# A helical minibinder against pyruvate formate lyase-activating protein

An arginine on one helix of our target offers a binder three handles: a charged tip, a long hydrocarbon stem and a polar backbone. The target is pyruvate formate lyase-activating protein from Eubacteriales, and its designed partner is an 81-residue minibinder.

Target sequence: MRIFRKGFNYSQDGPGNRLVYHLQSCNFRCKWCSNPESIGKSCALSIDCTVDELVDEIMRSKRMFFDGGGITLTGGEPTMQYEEMIVLLERLKSIGIHTVIETNGSHPRLLEVLPYIDFLIMDVKHYDDEVHRKYTGVSNRQIRDNLEKLCRLQREVLIRIPIINGINNDAQGFLDYFNQWDTSSLTFEFLPYHEYGKEKWEEPYEIQHGFITSEDLEQFKRAFNAHHFKIIET

Starting binder: SARRRRRQRKRIRMSVKAMDVLIDMYKEGAFEDMQPLLKQLKREFDAMDDDAVKELYAKLRKKFPDDLPIVAEIMAMVMAQ

Computed backbone of the complex, before any changes:
Amino acid sequence: MRIFRKGFNYSQDGPGNRLVYHLQSCNFRCKWCSNPESIGKSCALSIDCTVDELVDEIMRSKRMFFDGGGITLTGGEPTMQYEEMIVLLERLKSIGIHTVIETNGSHPRLLEVLPYIDFLIMDVKHYDDEVHRKYTGVSNRQIRDNLEKLCRLQREVLIRIPIINGINNDAQGFLDYFNQWDTSSLTFEFLPYHEYGKEKWEEPYEIQHGFITSEDLEQFKRAFNAHHFKIIET
Amino acid sequence: SARRRRRQRKRIRMSVKAMDVLIDMYKEGAFEDMQPLLKQLKREFDAMDDDAVKELYAKLRKKFPDDLPIVAEIMAMVMAQ
């Protein structure tokens, strides 16, 4: 498996204290991406690790996983390394390590991952397919199909919506999108736009006026609450 | 045994005291001053059994409920010793 970053993180990438692995490669090219170095096949920080090497490191770290902690796979898109990711997750599940993945939700076999993880965090970047293609380079159709299946299964999922002014700052659009399913198993988190990746881009940064106000964020929370969606009140 | 449990409780008590001081140093940015206590906490933590580690985190959660992200950061520094 190829990773480009690892470290401990408390509660931000799943429950408790977690060892977070950032996997190399992504099939999206989000214009607001915080880790544009992750998109390619490698970067200066890339390290190749075997599944056995990762399991050994994780077992040495097990005592650090307090408050329901464990492992989170994120990065670019962890499903870009699908087969090795499944082998790792199956190994970790068999030894009782709590596992989370953070995904853009675009992999056609996403649902086949579910038996090997304890929790799924899934980004939903836009409800409109044309806008989604424009800003990420990928259609949202597979993501929509995966969302429909997740809702039918009643699988608990944390849905993260990054809110970028001028692109997706439209709570009603997301409500109309999610109201087509039974969302009682979903919890929603809204992530205000930030420019943490801006200086890392080799190309001119394309997002202008992307910041939202605290009032915009509260409007999203109020709109979702009024429709009885579960939200994280971070 | 009872004797083993008393030794483990002492390790937990010493570790909570060390963490309290380390949290203050971390908040002040006094990172070089942390080294002796990081090494002490490493030794105590390595000598704990699994039940003592669970009890340590339960006490840290109770005593420092607003500083758990800092506790996690400090424990990562401890494990790097």

That arginine is Arg63, and the binder's Phe45, Met48, Asp50, Val53 and Tyr57 initially gather around it. The binder's fourth helix lies across the target's Phe8, Tyr10, Met64 and Phe66. All structures and binding outcomes here are computed, not measured. Each mutant carries replacements in the binder and is compared with the working design, the best one so far.

## The binder's fourth helix and the loop after its second

Would swapping the starting design for the Ala80→Gln mutant improve our hold on the target?

Result: No, it is predicted to be a lateral change. Neither alanine nor glutamine finds a lasting partner from this spot at the end of the fourth helix, so we keep the starting design.

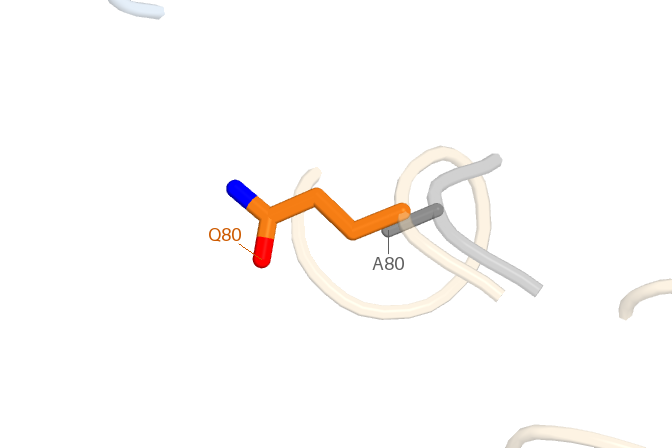
Ala80→Gln is shown with the old side chain gray and the new one orange; target residues, blue in close-ups, are too distant to be drawn here. Dashes in these pictures mark polar contacts in a single prediction; the text follows the consensus of the predictions, so the two can differ.

How does Met48→His + Ala76→Ser stack up against the working design?

Result: Far behind it in predicted binding. Originally, the binder's Met48 makes a backbone hydrogen bond to target Arg63, and its Ala76 rests against target Phe8. The mutant cannot be placed reliably on the target, so we cannot say which replacement does the damage. Neither is kept.

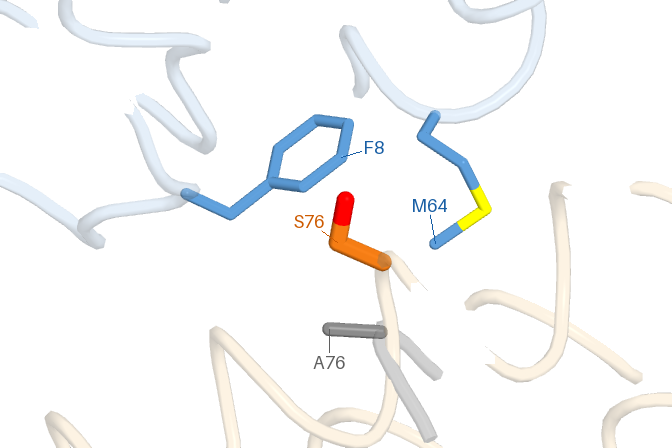
Ala76→Ser is shown with target Phe8 and Met64.

Does Ala76→Leu confer improved recognition of the target?

Result: Yes, predicted recognition improves greatly. Where alanine touches only target Phe8, leucine reaches Lys6, Phe8 and Leu19 on the target's strands and Glu57 on its helix. The larger nonpolar side chain probably fills a hollow between them.

The binder also shifts. Its Phe45 meets target Met64, while its Lys54 lies against target Phe66 and takes over from binder Arg61 as the salt-bridge partner of target Asp67. Binder Tyr57 loses its hydrogen bond to target Arg63, and binder Leu68 leaves target Tyr10. We carry Leu76 forward.

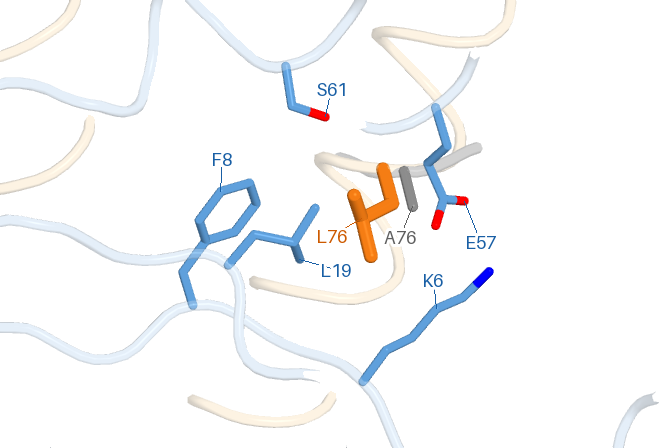
Ala76→Leu is shown among target Lys6, Phe8, Leu19, Glu57 and Ser61, with the old binder laid onto the new pose.

## Around the target's Arg63, Met64 and Phe66

Does Tyr57→His + Arg61→Lys undermine what the working design already does well?

Result: Yes, it severely undermines modelled binding. From the binder's third helix, Tyr57 covers target Phe8, Met64 and Phe66; histidine retains Phe66 but trades the other two for Tyr10. Binder Arg61 leans on that same Tyr10, which lysine only grazes. Reduced nonpolar coverage is a plausible cause, though the two effects cannot be separated. We drop both.

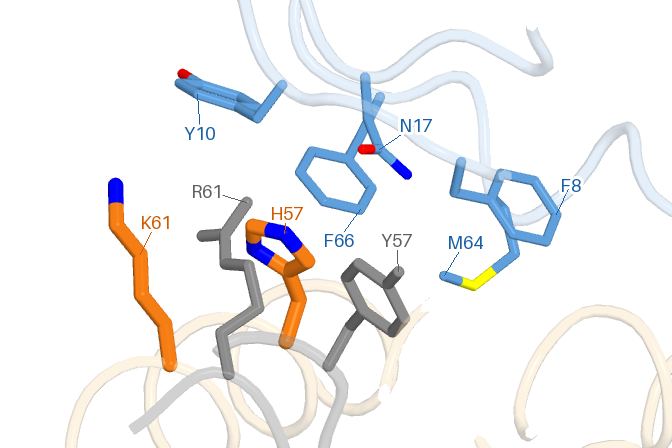
Tyr57→His + Arg61→Lys is shown with target Phe8, Tyr10, Asn17, Met64 and Phe66.

Would the Phe45→Met mutant be preferred for engaging the target?

Result: No, the working design is expected to bind far better. This second-helix position keeps its backbone hydrogen bond to target Arg63 but loses its contact with target Met64, and binder Tyr57 comes away from target Phe8. Methionine is hydrophobic too, so the ring's broad, rigid shape seems to matter. Phe45 stays.

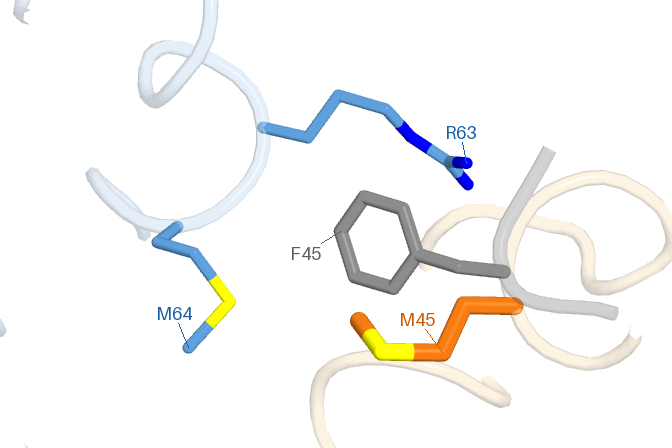
Phe45→Met is shown beside target Arg63 and Met64.

What is your best estimate: does Met48→Asp strengthen, weaken or preserve binding?

Result: It weakens binding sharply, by this prediction. Methionine's link to target Arg63 is a backbone hydrogen bond, which you might expect to survive, yet the mutant has no dependable bound arrangement. A short, charged side chain may unsettle the binder's loop, but the contacts cannot tell us. We retain Met48.

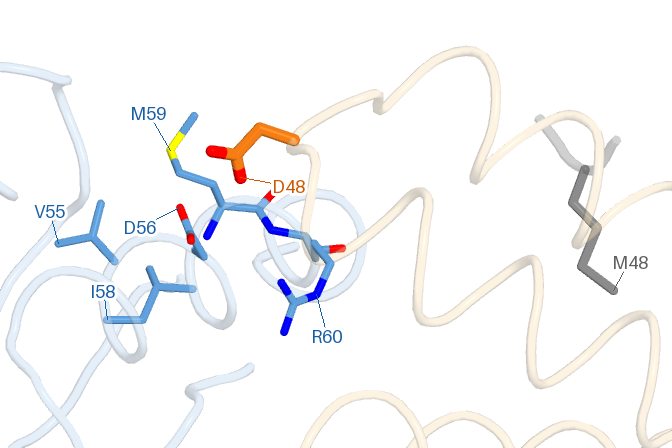
Met48→Asp is shown with target Val55, Asp56, Ile58, Met59 and Arg60, the mutant laid onto the earlier design's pose.

## The binder's third and fourth helices

With Leu76 in place, would adopting Ala80→Gln improve our hold on the target?

Result: Yes, a predicted improvement. Alanine only brushes target Arg60, whereas glutamine lies along the target's Glu57 and Arg60 and hydrogen bonds to Ser61 and the Glu57 backbone. Binder Val53 also gains contact with target Phe66. The same replacement makes no difference in the starting design, so the shift accompanying Leu76 probably brings these partners within the amide's reach. Gln80 joins the working design.

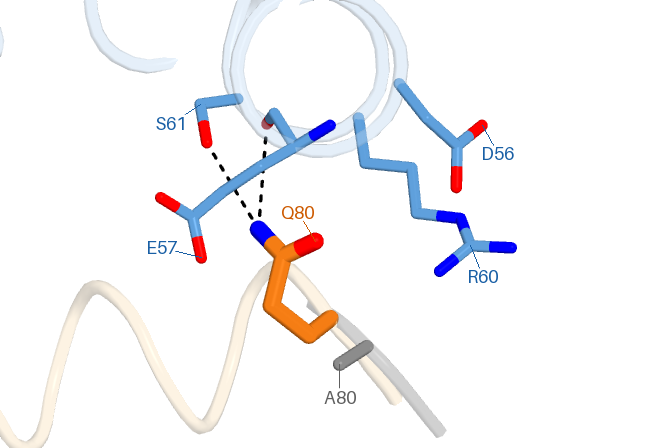
Ala80→Gln is shown with target Asp56, Glu57, Arg60 and Ser61.

How does Lys54→Arg + Met75→Val compare with the working design on binding?

Result: Behind it, as computed. At position 54, arginine preserves the contact with target Phe66 and the salt bridge to Asp67, but no longer nestles against that aspartate. Valine, like methionine, touches target Phe8 and Met64, although binder Tyr57 loses its packing on Phe8. Either replacement might loosen the fit, and we take neither.

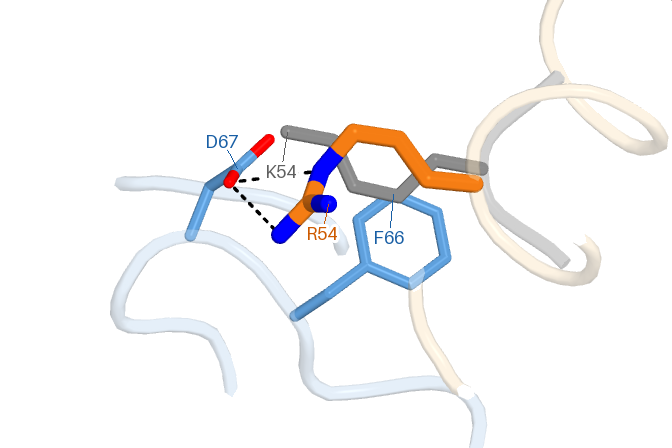
Lys54→Arg is shown with target Phe66 and Asp67.

Does Tyr57→Leu + Leu76→Trp improve recognition of the target?

Result: No, predicted recognition worsens greatly. In the working design, Tyr57 hydrogen bonds to the target's Phe8 backbone and touches its Phe8, Asn17, Met64 and Phe66, while binder Leu76 sits between strands and helix. No trustworthy pose emerges for the mutant. Tryptophan may be too bulky, but losing tyrosine could also contribute. Both replacements are discarded.

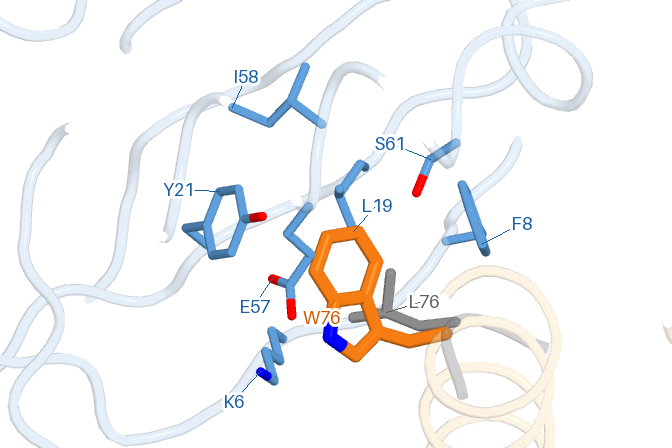
Leu76→Trp is shown among target Lys6, Phe8, Leu19, Tyr21, Glu57, Ile58 and Ser61, the mutant laid onto the earlier design's pose.

Does Tyr57→Met + Pro69→Glu undermine the working design's grip?

Result: No, it builds on it, with better predicted binding. Methionine keeps tyrosine's contacts with target Met64 and Phe66 but gives up Phe8 and Asn17; binder Arg61 now hydrogen bonds to that asparagine. On the fourth helix, Pro69 has no stable partner, whereas glutamate lies against target Arg5 and forms a salt bridge. The charge pair may outweigh the lost tyrosine contacts, but neither replacement is tested alone. We carry both forward.

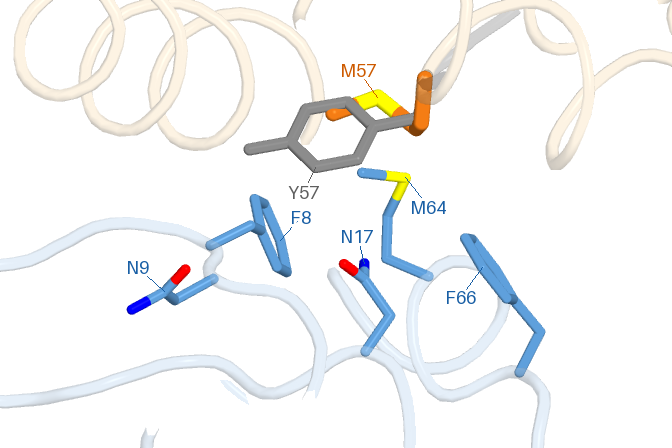
Tyr57→Met is shown with target Phe8, Asn9, Asn17, Met64 and Phe66.

## The target's strands and the helix beside them

Would Leu76→Ala + Gln80→Ala be preferred over the working design?

Result: No, the working design binds far better in the prediction, and we keep it. Binder Ala76 reaches target Lys6 and Phe8 but misses Leu19 and Glu57, and binder Ala80 cannot make glutamine's hydrogen bonds. The binder's Met75 also leaves target Phe8 and Met64, and its Phe45 stops packing against target Arg63. A new contact between binder Glu73 and target Arg5 apparently cannot compensate.

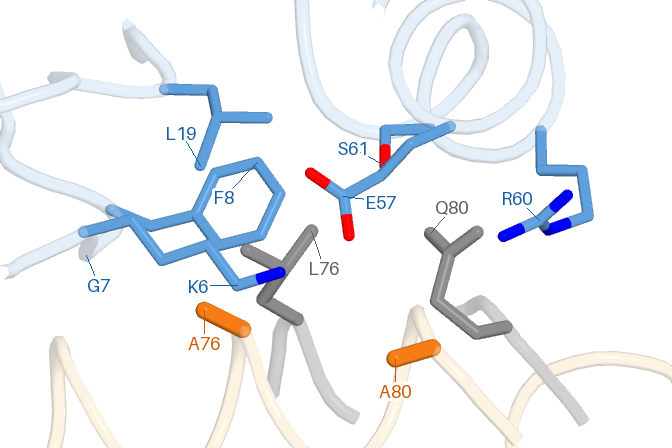
Leu76→Ala + Gln80→Ala is shown with target Lys6, Gly7, Phe8, Leu19, Glu57, Arg60 and Ser61.

Would you estimate that Arg61→Gln strengthens, weakens or preserves binding?

Result: Weakens, by the computed estimate. Arginine reaches from the third helix to hydrogen bond with the target's Asn17 and Phe8 backbone. Glutamine can donate hydrogen bonds too, but holds no consistent contact, probably because it is shorter. Arg61 remains.

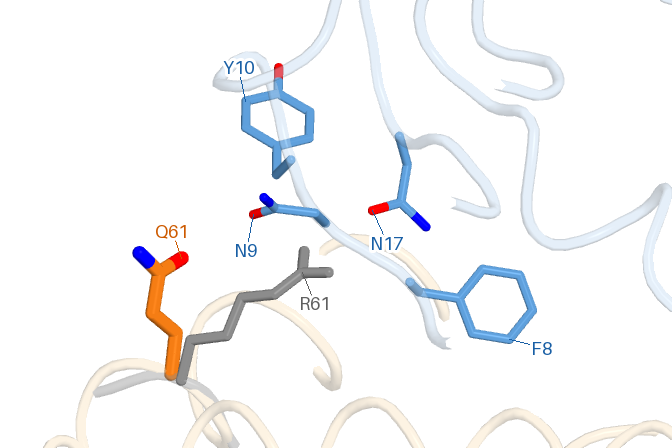
Arg61→Gln is shown with target Phe8, Asn9, Tyr10 and Asn17.

Would trading the working design for Glu69→Ile + Met75→Leu improve binding?

Result: No, a predicted setback. Isoleucine still touches target Arg5 but has no charge for a salt bridge. Leucine keeps target Phe8 but loses Met64, and binder Arg61 loses its bond to target Asn17. Both charge pairing and packing may contribute, and neither replacement is kept.

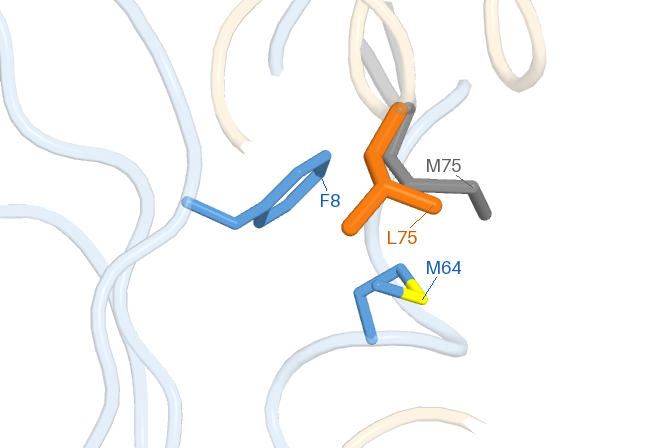
Met75→Leu is shown with target Phe8 and Met64.

How does Leu76→Glu measure up against the working design?

Result: Far behind it in modelled binding. Glutamate still touches target Lys6, Phe8 and Leu19, and even forms a salt bridge with Lys6. However, it puts a negative charge beside target Glu57 and among nonpolar groups, which likely costs more than the bridge returns. Binder Gln80 also loses target Arg60 and Ser61, and binder Arg61 its bond to target Asn17. Leu76 stays.

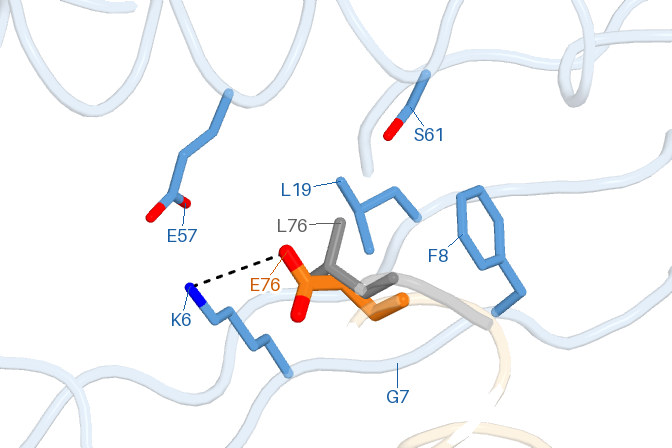
Leu76→Glu is shown among target Lys6, Gly7, Phe8, Leu19, Glu57 and Ser61.

Does Ala72→Gly + Gln80→Asn confer better recognition of the target?

Result: Yes, predicted recognition improves. Glycine gives up alanine's packing against target Gly7 and Phe8 but keeps the backbone-to-backbone hydrogen bond with Phe8, and binder Leu76 now reaches that Gly7. Asparagine hydrogen bonds to target Glu57 and Arg60, giving up glutamine's bond to Ser61 and its packing against Arg60. Binder Arg61 again loses its bond to target Asn17, so that bond appears dispensable. The smaller residues may let the helix settle closer, though we cannot divide the credit. We keep both.

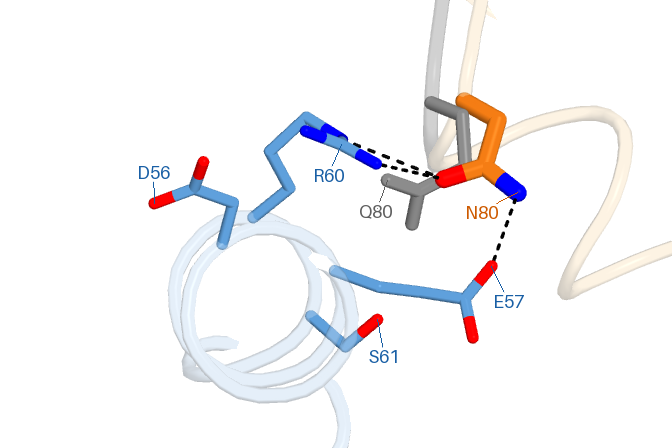
Gln80→Asn is shown with target Asp56, Glu57, Arg60 and Ser61.

## The whole interface

This last mutant is the best overall, predicted to bind far better than the start. It carries Tyr57→Met + Pro69→Glu + Ala72→Gly + Ala76→Leu + Ala80→Asn.

Final binder: SARRRRRQRKRIRMSVKAMDVLIDMYKEGAFEDMQPLLKQLKREFDAMDDDAVKELMAKLRKKFPDDLEIVGEIMLMVMNQ

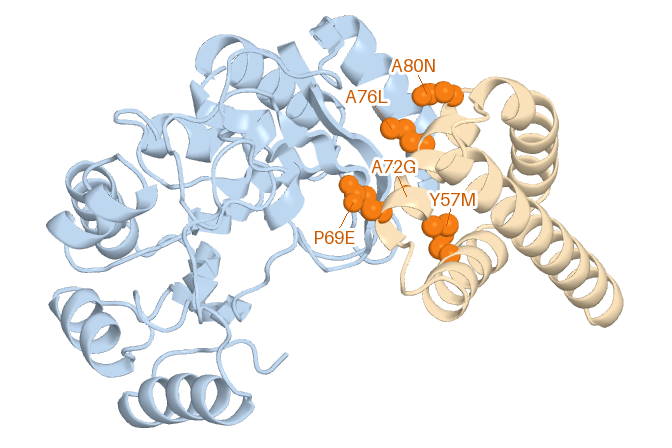
The final complex is shown with the target pale blue, the binder pale orange and the side chains that differ from the start as orange spheres.

So what does this target want? The predictions most clearly favor a medium-sized nonpolar side chain, leucine, at binder position 76, against target Phe8 and Leu19. They also favor phenylalanine at 45 beside target Met64, methionine in the loop at 48 and arginine's long reach at 61. Methionines at 57 and 75 and glycine at 72 belong to the preferred surface, though their support comes only from paired replacements.

Around that core, the favored design matches polar partners: an amide at 80 for target Glu57 and Arg60, glutamate at 69 for target Arg5, lysine at 54 for target Asp67 and the unvaried aspartate at 50 for target Arg63. The predictions argue against negative charge at 48 or 76, a flexible chain in place of the ring at 45, and shrinking position 76 or, less certainly, overfilling it.